How does an antibody grip a surface where acidic side chains sit beside aromatic rings? Charges need polar partners when water is displaced, rings favor close packing, and the binder's loops must supply both within a small space. This is the problem posed by a partly helical site on ribonuclease VapC from Actinomycetales bacterium mxb001.

Target sequence: MIVPDVNLLLYAMNYDSDQHEAAWTWWESAQHGPERIGLAWSVITAYIRLTTSPVVMPRPLSVEQATADARSWTESPLTDMLVPGSEHLHVMERLLDEAGNGGELTSDAHLAALAMENAGTVFSTDHDFARFPSIRWVNPLDR

Starting antibody Fv, heavy and light variable domains: VH: EVQLQESGPSLVKPSQTLSLTCSVTGDSSTNAKWNWIRKFPGNKLEYMGYIFKYDRTRYNPSLESRISITRDTSKNQYYLQLNSVTTEDTATYFCARLGGPLRIFYWGQGTTLTVSS VL: QAVVTQESALTTSPGETVTLTCRSSTGAVTTNNFANWVQEKPDHLFTGLIGGTSNRAPGVPARFSGSLIGDKAALTITGAQTEDEAIYFCALNLNKIYVFGGGTKLTVL

Predicted starting complex, target first:
Amino acid sequence: MIVPDVNLLLYAMNYDSDQHEAAWTWWESAQHGPERIGLAWSVITAYIRLTTSPVVMPRPLSVEQATADARSWTESPLTDMLVPGSEHLHVMERLLDEAGNGGELTSDAHLAALAMENAGTVFSTDHDFARFPSIRWVNPLDR
Amino acid sequence: EVQLQESGPSLVKPSQTLSLTCSVTGDSSTNAKWNWIRKFPGNKLEYMGYIFKYDRTRYNPSLESRISITRDTSKNQYYLQLNSVTTEDTATYFCARLGGPLRIFYWGQGTTLTVSS
Amino acid sequence: QAVVTQESALTTSPGETVTLTCRSSTGAVTTNNFANWVQEKPDHLFTGLIGGTSNRAPGVPARFSGSLIGDKAALTITGAQTEDEAIYFCALNLNKIYVFGGGTKLTVL
């Protein structure tokens, strides 16, 4: 199961990014299978927030455009929407203990925990995921 | 299978605006990049630019002052405008789709446009 | 201005293996250049063969393969056929746009 972080989705849709071509190619390929996609609502929420922000985007999307992107992903037949299990906080605690820090790593630990609970691999350009040795993490753009 | 067909005038006078239409059948995905490419006499290809999702465009810097790519999704068409043409703009013009997991160009048939007085 | 360079012409025989190369003036070609190979046959018939360095288009014969060889992108035709006689263009994504090579005229005798 592919569990994408928001940074890959941002690069895929932001054609001004130096990483856009690689992220766009990777995301298009992921959406055609054969592996299933696990989407977190925290990733979808972050996508909508960041793409509609004039601080992040030179030309921000409207809410209508950003939610249309999100809908195309959440309604895909290859997509599973990931929800926390009963042990989610315990999994997060173990991941944060492995990293030896909280703070900014807390959102990464949440995504990592969702991936662990679903036997998934986190796909992200954020090297902070290397701080969780118990998870599978791939940067698809480092090839 | 996606099919692309170029249409427009075959002759344009210098200093005028070149306007071409690409009609698309079999795929209307806004997640693809919809390109214009031209082939000069002497067999040189030049990439001109594309239109992407939400009408985002990127142009070859050599053309940026003169080029405009637009689309009408209700008609499943996208368009090329090139301003202030000269005889050096004489070429065969192609529309092409770039997208999907394979990053393959799917080419139109091409339309030859001559710039002369 | 980035320049993409290809052999101007190559000659092969039916059943032989031939390799076409594609070089960038800006440096070594990598997978981040998304090398694309296009076949032109008479009357401006353009067909995409390879995208993203090595991904074969649907319906393209398996004898066509794309790769990186040293600092170049490469198109290899394993067991060339007379119908493979064509002009082959490569395109590299350089500086967020594609740049085409000059094309290689492949003759199959």
């Amino acid at each position: 199961m592919i569990v994408p972080d928001v940074n890959l989705l941002l690069y895929a849709m932001n054609y001004d990014s130096d990483q856009h071509e690689a992220a766009w190619t990777w995301w298009e390929s992921a959406q055609h299978g054969p592996e299933r996609i696990g989407l977190a609502w925290s990733v979808i929420t972050a996508y909508i927030r960041l793409t509609t922000s004039p601080v992040v985007m030179p030309r921000p999307l409207s809410v209508e455009q950003a939610t249309a992107d999100a809908r195309s992903w959440t309604e895909s037949p290859l997509t599973d929407m990931l929800v926390p299990g009963s042990e989610h906080l315990h999994v997060m605690e173990r991941l944060l203990d492995e990293a030896g820090n909280g703070g900014e790593l807390t959102s990464d630990a949440h995504l990592a925990a969702l991936a662990m609970e679903n036997a998934g691999t986190v796909f992200s350009t954020d090297h902070d995921f290397a701080r969780f040795p118990s998870i599978r993490w791939v940067n698809p753009l480092d090839r | 299978e996606v099919q692309l067909q170029e249409s427009g005038p075959s002759l344009v006078k210098p200093s005028q605006t070149l306007s071409l239409t690409c009609s698309v059948t079999g795929d209307s995905s806004t997640n693809a990049k919809w390109n214009w490419i031209r082939k000069f006499p002497g067999n040189k290809l030049e990439y001109m630019g594309y239109i992407f999702k939400y009408d985002r465009t990127r142009y070859n810097p050599s053309l940026e002052s003169r080029i405009s790519i637009t689309r009408d999704t209700s008609k499943n068409q996208y368009y090329l405008q090139l301003n202030s043409v000269t005889t050096e703009d004489t070429a065969t013009y192609f529309c092409a789709r770039l997208g999907g997991p394979l990053r393959i160009f799917y080419w139109g048939q091409g339309t030859t446009l001559t710039v002369s007085s | 201005q980035a320049v993409v360079t290809q052999e101007s012409a190559l000659t092969t025989s039916p059943g032989e293996t031939v390799t076409l190369t594609c070089r960038s003036s800006t440096g070594a070609v990598t997978t981040n250049n998304f090398a694309n190979w296009v076949q032109e046959k008479p009357d401006h018939l353009f067909t995409g063969l390879i995208g993203g360095t090595s991904n074969r288009a649907p319906g393209v014969p398996a004898r066509f393969s794309g790769s990186l060889i040293g600092d170049k992108a490469a198109l290899t035709i394993t067991g060339a056929q007379t119908e493979d006689e064509a002009i082959y263009f490569c395109a590299l994504n350089l500086n967020k746009i594609y740049v085409f090579g000059g094309g290689t005229k492949l003759t199959v005798l």

Numbering runs sequentially along each chain. Every structure and outcome here is computed, with no experiment behind it. Each round applies swaps to the incumbent, the best design so far, and is judged against it.

## Round 1

What does heavy Y54L/G100R with light K96H do to the interaction?

Prediction: It loosens it.

In CDR-L3, light Lys96 forms a salt bridge with target Asp18 and a hydrogen bond to the Asp16 backbone; the shorter, mostly neutral histidine makes neither. In CDR-H2, leucine loses heavy Tyr54's hydrogen bonds to target Gln65 and Asp69. Heavy Arg100 reaches target His32, apparently without compensating.

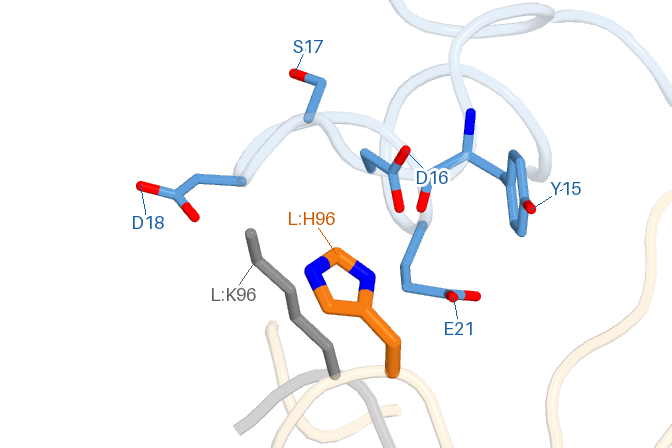
Light K96H beside target Asp16 and Asp18, with the old side chain gray, the new one orange and target residues blue. Each close-up shows one of several predicted models, with close polar atoms joined by dashes; some don't hold up in repeat predictions, and the text doesn't count them.

## Round 2

Is the antibody a worse binder after heavy Y54A with light T31S?

Prediction: No, it binds about the same.

Alanine keeps heavy Tyr54's packing on target Gln65 but gives up Leu61 and Asp69. New packing elsewhere, including heavy Phe52 on target Met13, may offset this. Light residue 31 only grazes target Arg143 either way. The incumbent stays.

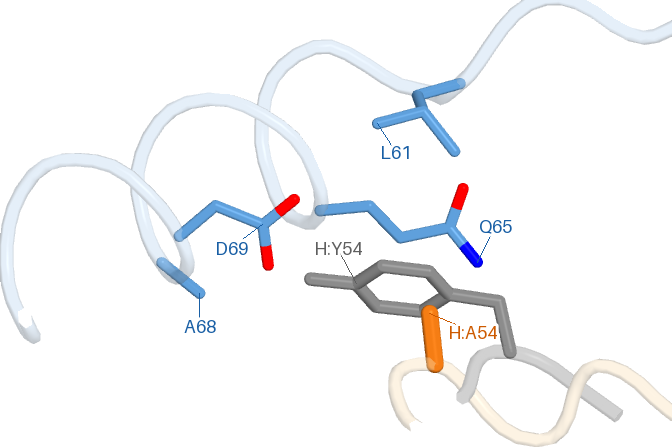
Heavy Y54A beside target Leu61, Gln65 and Asp69.

## Round 3

Does heavy K33R/L98P with light K96Y raise, lower or preserve binding?

Prediction: It lowers it sharply.

No reliable complex emerges, so the new contacts are unknown. The swaps alter heavy Lys33, which pairs with target Glu21; heavy Leu98, which rests on target Trp24; and light Lys96, which pairs with target Asp18. None can be blamed individually.

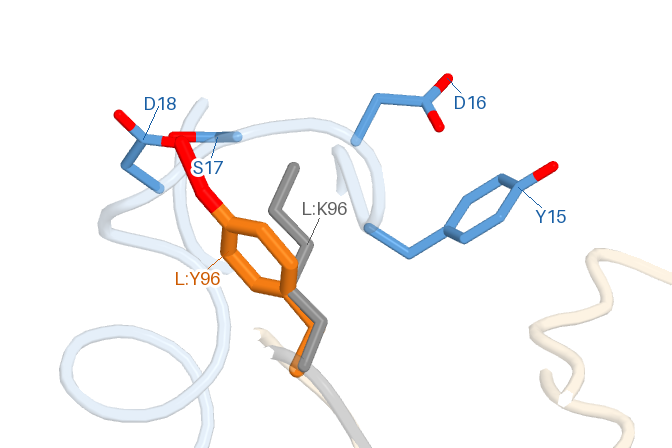
Light K96Y beside target Asp16 and Asp18.

## Round 4

True or false: heavy L98I/G99P changes binding very little?

Prediction: False; binding improves.

Both new CDR-H3 residues merely brush target Trp24, but nearby heavy Pro101 gains packing on target Glu28 and a backbone hydrogen bond to Ser29. Branched isoleucine and rigid proline may hold the loop in a shape that suits the helix. This design becomes the incumbent.

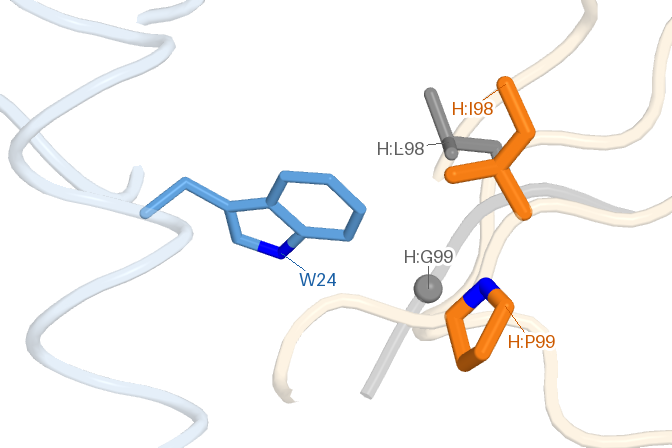
Heavy L98I/G99P beside target Trp24.

## Round 5

What does heavy N31L/R56P/G100R do to affinity?

Prediction: It reduces it greatly.

The complex cannot be modelled with confidence. Heavy Asn31 and Gly100 lie lightly against the target helix, while heavy Arg56 packs on target Tyr15 and Arg59. Added bulk near the helix, or a proline constraining CDR-H2, could be responsible.

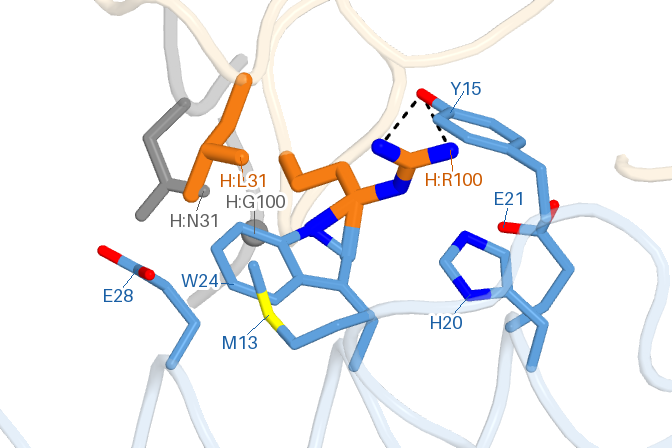
Heavy N31L/G100R near target Trp24 and Glu28.

## Round 6

How does heavy K33E with light N93K affect the interaction?

Prediction: It loosens it.

In CDR-H1, heavy Lys33 hydrogen-bonds to target His20 and forms a salt bridge with Glu21. Glutamate loses these and brings negative charge near an acid. Light Lys93 does pair with target Glu21, but heavy Arg103 stops doing so. Relocating the positive charge seems a poor trade.

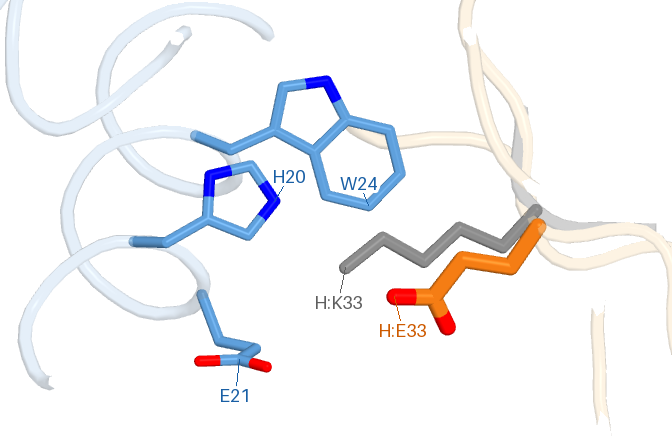
Heavy K33E beside target His20, Glu21 and Trp24.

## Round 7

Does light S54N/N93Y make this a worse binder?

Prediction: No, it binds about the same.

Light residue 54, in CDR-L2, has no lasting target contact in either form. Light Tyr93 packs against and hydrogen-bonds to target Glu21, which asparagine hardly reaches, while light Phe34 loses its packing on target Ala22. Neither swap is kept.

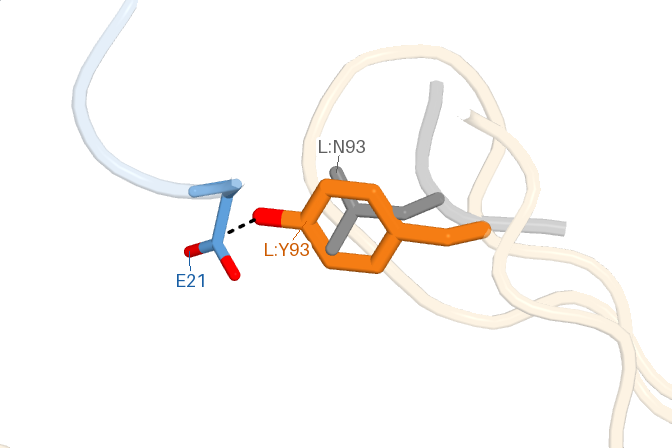
Light N93Y beside target Glu21.

## Round 8

Is binding raised, lowered or preserved by heavy Y54T/P101G?

Prediction: It is lowered.

Heavy Thr54 packs only on target Gln65, much as alanine does without penalty in round 2. Suspicion therefore falls on heavy Gly101, which loses proline's packing on target Glu28 and His32 and the backbone hydrogen bond to Ser29. It may also make the loop floppier.

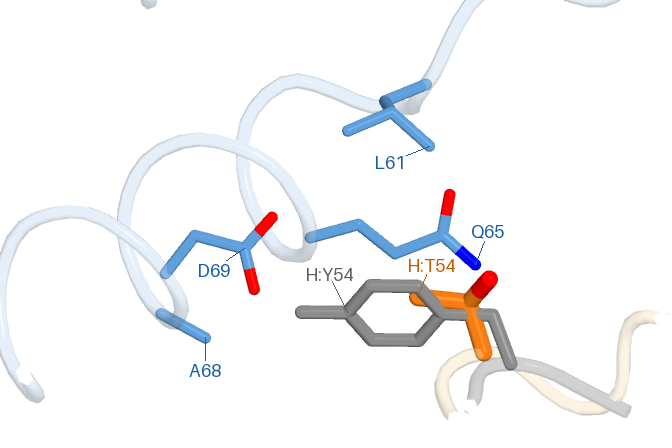
Heavy Y54T beside target Leu61, Gln65 and Asp69.

## Round 9

Is it true that heavy F52W/Y54R with light K96Y changes binding very little?

Prediction: No; binding deteriorates.

Heavy Trp52 extends phenylalanine's packing on target His20 and Trp24 to Met13 and Tyr15, and heavy Arg54 forms a salt bridge with target Asp69. Light Tyr96, however, trades the salt bridge to target Asp18 for a hydrogen bond and loses the Asp16 backbone. That lost charge may outweigh the gains.

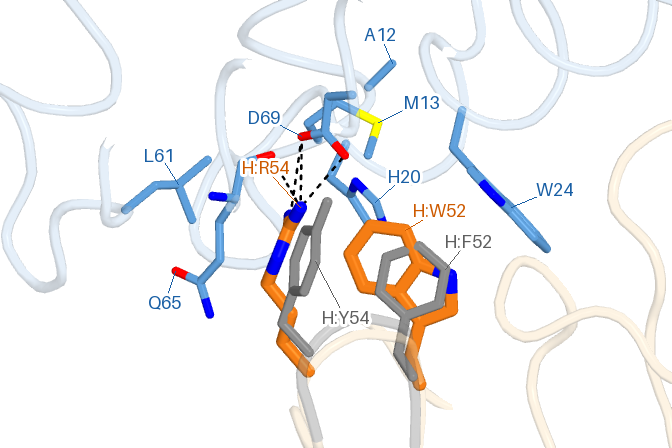
Heavy F52W/Y54R near target Met13, His20, Trp24, Gln65 and Asp69.

## Round 10

What happens to affinity with heavy N31T/R103I and light N93Y?

Prediction: It rises.

Heavy Thr31 hydrogen-bonds to target Trp24 and Glu28, which asparagine only skims. Heavy Ile103 gives up arginine's salt bridge to target Glu21 and packs on Glu21, Trp24 and Thr25, while light Tyr93 also packs on Glu21.

The backbones of heavy Gly100 and Pro101 now bond to target Thr25, and heavy Thr30 meets target His32. Compact side chains may let the loops settle closer, though no swap is isolated. All three join the incumbent.

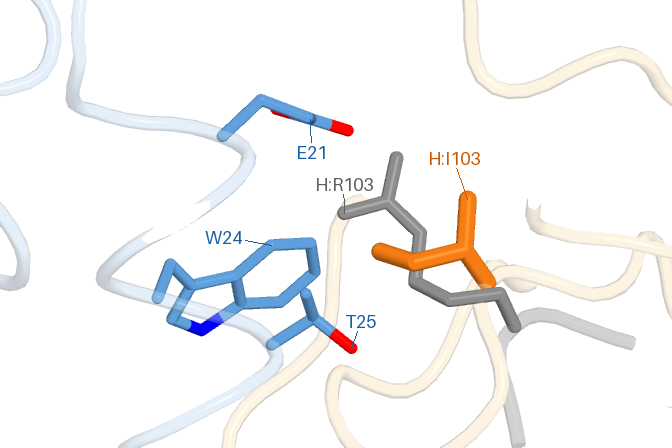
Heavy R103I beside target Glu21, Trp24 and Thr25.

## Round 11

What does heavy Y54W/R58Y with light Y98L do to the interaction?

Prediction: It loosens it drastically.

Heavy Trp54 still hydrogen-bonds to target Asp69 but loses Leu61 and the Gln65 backbone. Heavy Tyr58 keeps arginine's packing on target Tyr15 but cannot form its salt bridge with Asp16. Light Leu98 loses a faint contact with target Glu21. Heavy Thr31 also loses hydrogen bonds, suggesting a wider shift.

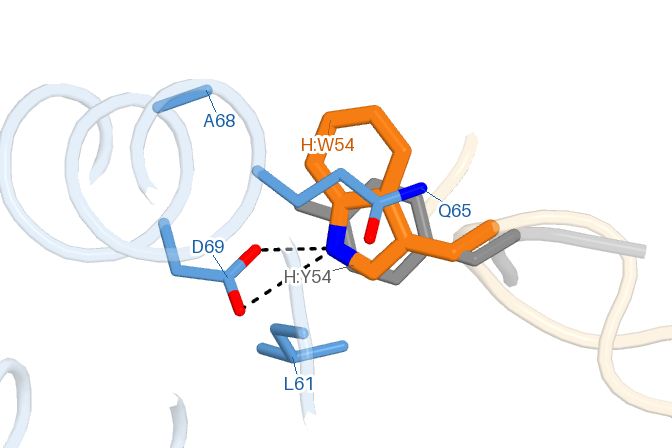
Heavy Y54W beside target Leu61, Gln65, Ala68 and Asp69.

## Round 12

Is the antibody a worse binder after heavy G100S with light F34S/Y93M?

Prediction: Yes, it binds far worse.

Heavy Ser100 loses glycine's backbone hydrogen bond to target Thr25. In CDR-L1, light Ser34 is too small to replace phenylalanine against target Glu21 and Ala22, although light Met93 still packs on Glu21. Heavy Thr30 and Thr31 lose contacts too, so the fit along the helix seems disturbed.

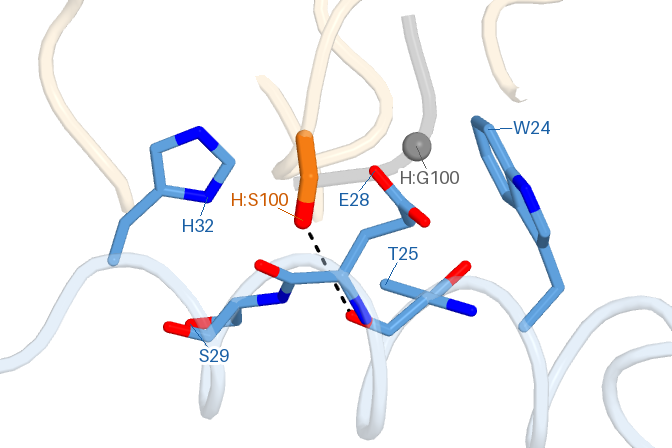
Heavy G100S beside target Trp24, Thr25 and Glu28.

## Round 13

Does light Y93V/Y98R raise, lower or preserve binding?

Prediction: It lowers it steeply.

Light Arg98 gains a salt bridge with target Glu21, while light Val93 loses tyrosine's packing there. The heavy Thr30 and Thr31 contacts again deteriorate. Since heavy Lys33 already pairs with target Glu21, another positive charge may add little and disturb the fit.

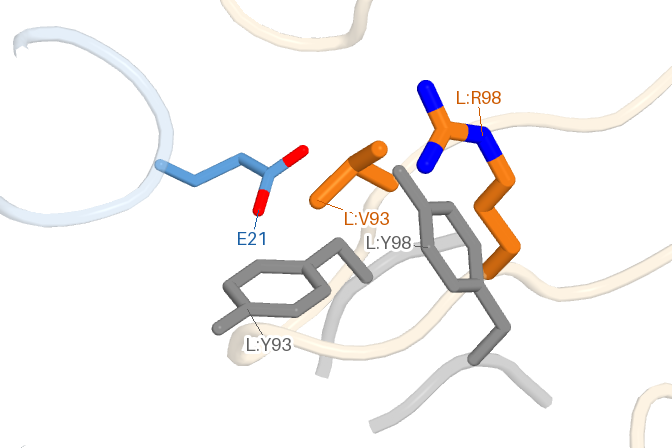
Light Y93V/Y98R beside target Glu21.

## Round 14

True or false: heavy R56Q with light Y93W changes binding very little?

Prediction: True.

Heavy Gln56 keeps the packing on target Tyr15. It loses arginine's contacts with target Arg59 but also removes a close pairing of like charges, so the effects may cancel. Light Trp93 packs on target Glu21 as tyrosine does. The incumbent is unchanged.

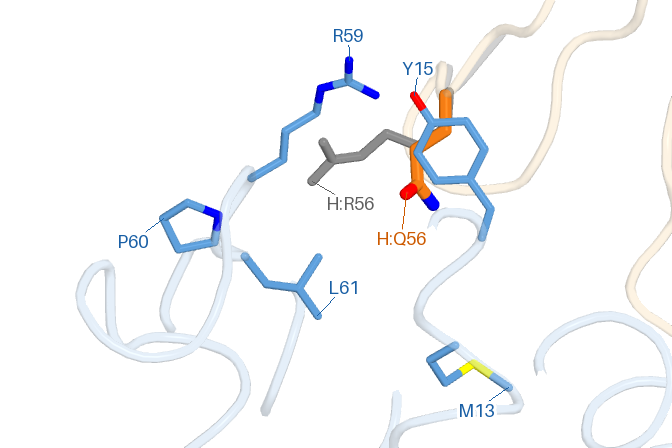
Heavy R56Q beside target Tyr15 and Arg59.

## Round 15

What does heavy G100N with light F34L do to affinity?

Prediction: It reduces it greatly.

Heavy Asn100 loses the backbone bond to target Thr25, and heavy Thr31's hydrogen bonding is disrupted. Light Leu34 retains target Glu21 but loses Ala22. As in round 12, these positions change together, so their effects cannot be separated.

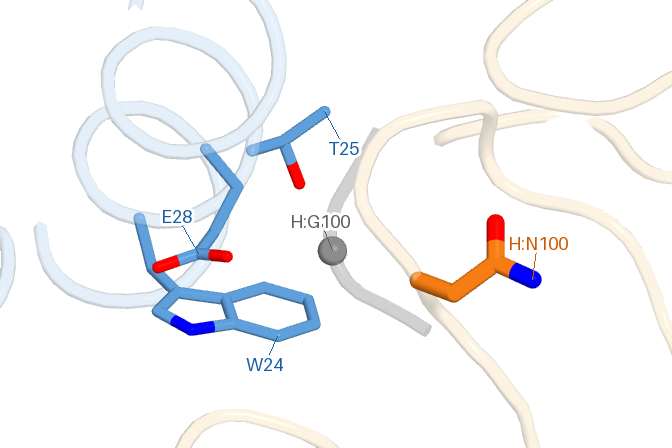
Heavy G100N beside target Trp24, Thr25 and Glu28.

## Round 16

How does heavy F52W/G100Q affect the interaction?

Prediction: It loosens it severely.

Heavy Trp52 again broadens its packing, and heavy Gln100 packs on target Trp24 and Glu28. Yet the backbone bond to target Thr25 disappears, along with contacts from heavy Thr30 and Thr31. Extra bulk may hold the loops away from their best position on the helix.

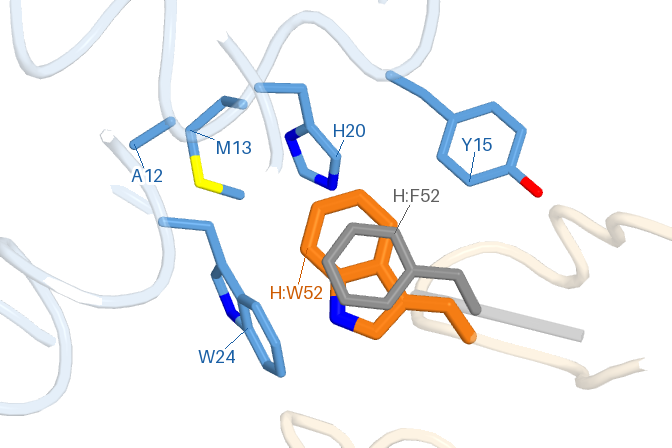
Heavy F52W beside target Met13, Tyr15, His20 and Trp24.

## Round 17

Does heavy G100Q with light K96R make this a worse binder?

Prediction: Yes, much worse.

No dependable binding geometry is found. Light Arg96 preserves lysine's charge, in a bulkier form, at the position facing target Asp18. Heavy Gln100 repeats a swap from round 16, making it a suspect, but no contacts are available to confirm this.

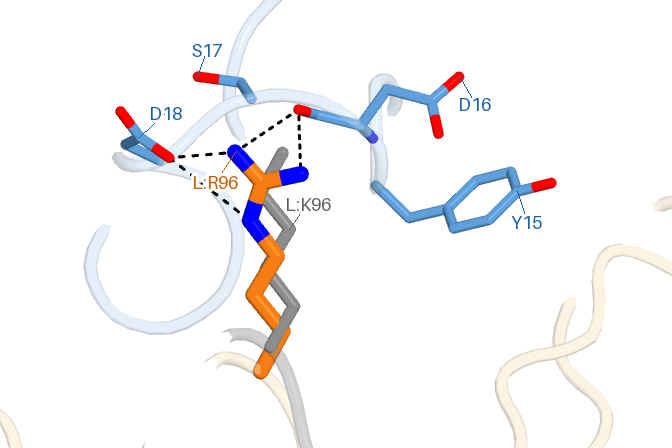
Light K96R beside target Asp16 and Asp18.

## What this target wants

The best design comes from round 10 and carries heavy N31T/L98I/G99P/R103I with light N93Y. It is predicted to bind far better than the start, with a confidently modelled interface.

Final sequence: VH: EVQLQESGPSLVKPSQTLSLTCSVTGDSSTTAKWNWIRKFPGNKLEYMGYIFKYDRTRYNPSLESRISITRDTSKNQYYLQLNSVTTEDTATYFCARIPGPLIIFYWGQGTTLTVSS VL: QAVVTQESALTTSPGETVTLTCRSSTGAVTTNNFANWVQEKPDHLFTGLIGGTSNRAPGVPARFSGSLIGDKAALTITGAQTEDEAIYFCALYLNKIYVFGGGTKLTVL

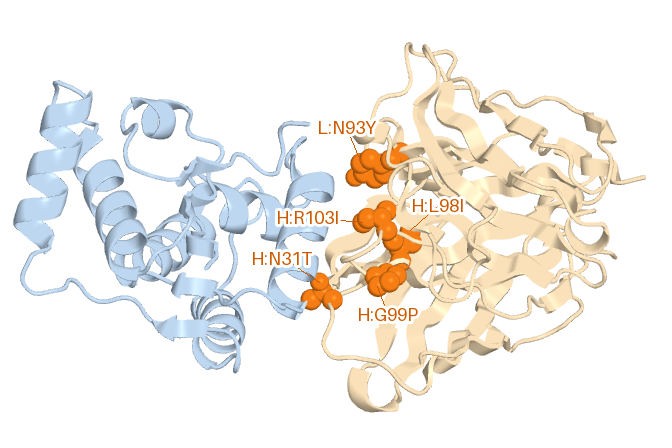
The final complex, with the target pale blue, the binder pale orange and side chains that differ from the start as orange spheres.

Along the target helix from Trp24 to His32, the predictions favor a close fit: a small hydrogen-bonding threonine at heavy 31, compact hydrophobic isoleucines at heavy 98 and 103, and prolines at heavy 99 and 101 flanking Gly100. Every design replacing that glycine fares worse, though always with other swaps, plausibly because a side chain hinders the backbone's approach.

For the target's acids, they favor well-placed positive charges: heavy Lys33 for Glu21, heavy Arg58 for Asp16 and light Lys96 for Asp18. Heavy Lys53 also pairs with target Asp69, but is never varied. Aromatic packing comes from heavy Phe52 on target His20 and Trp24, and from light Phe34 and tyrosine or tryptophan at light 93 around target Glu21. Heavy 54 and 56 appear more forgiving, tolerating alanine and glutamine respectively.

The predictions argue against enlarging heavy 52 or 100, shrinking light 34, replacing the lysines at heavy 33 and light 96, or adding positive charge around target Glu21. In these models, a new contact seldom pays when the loops lose their fit along the helix.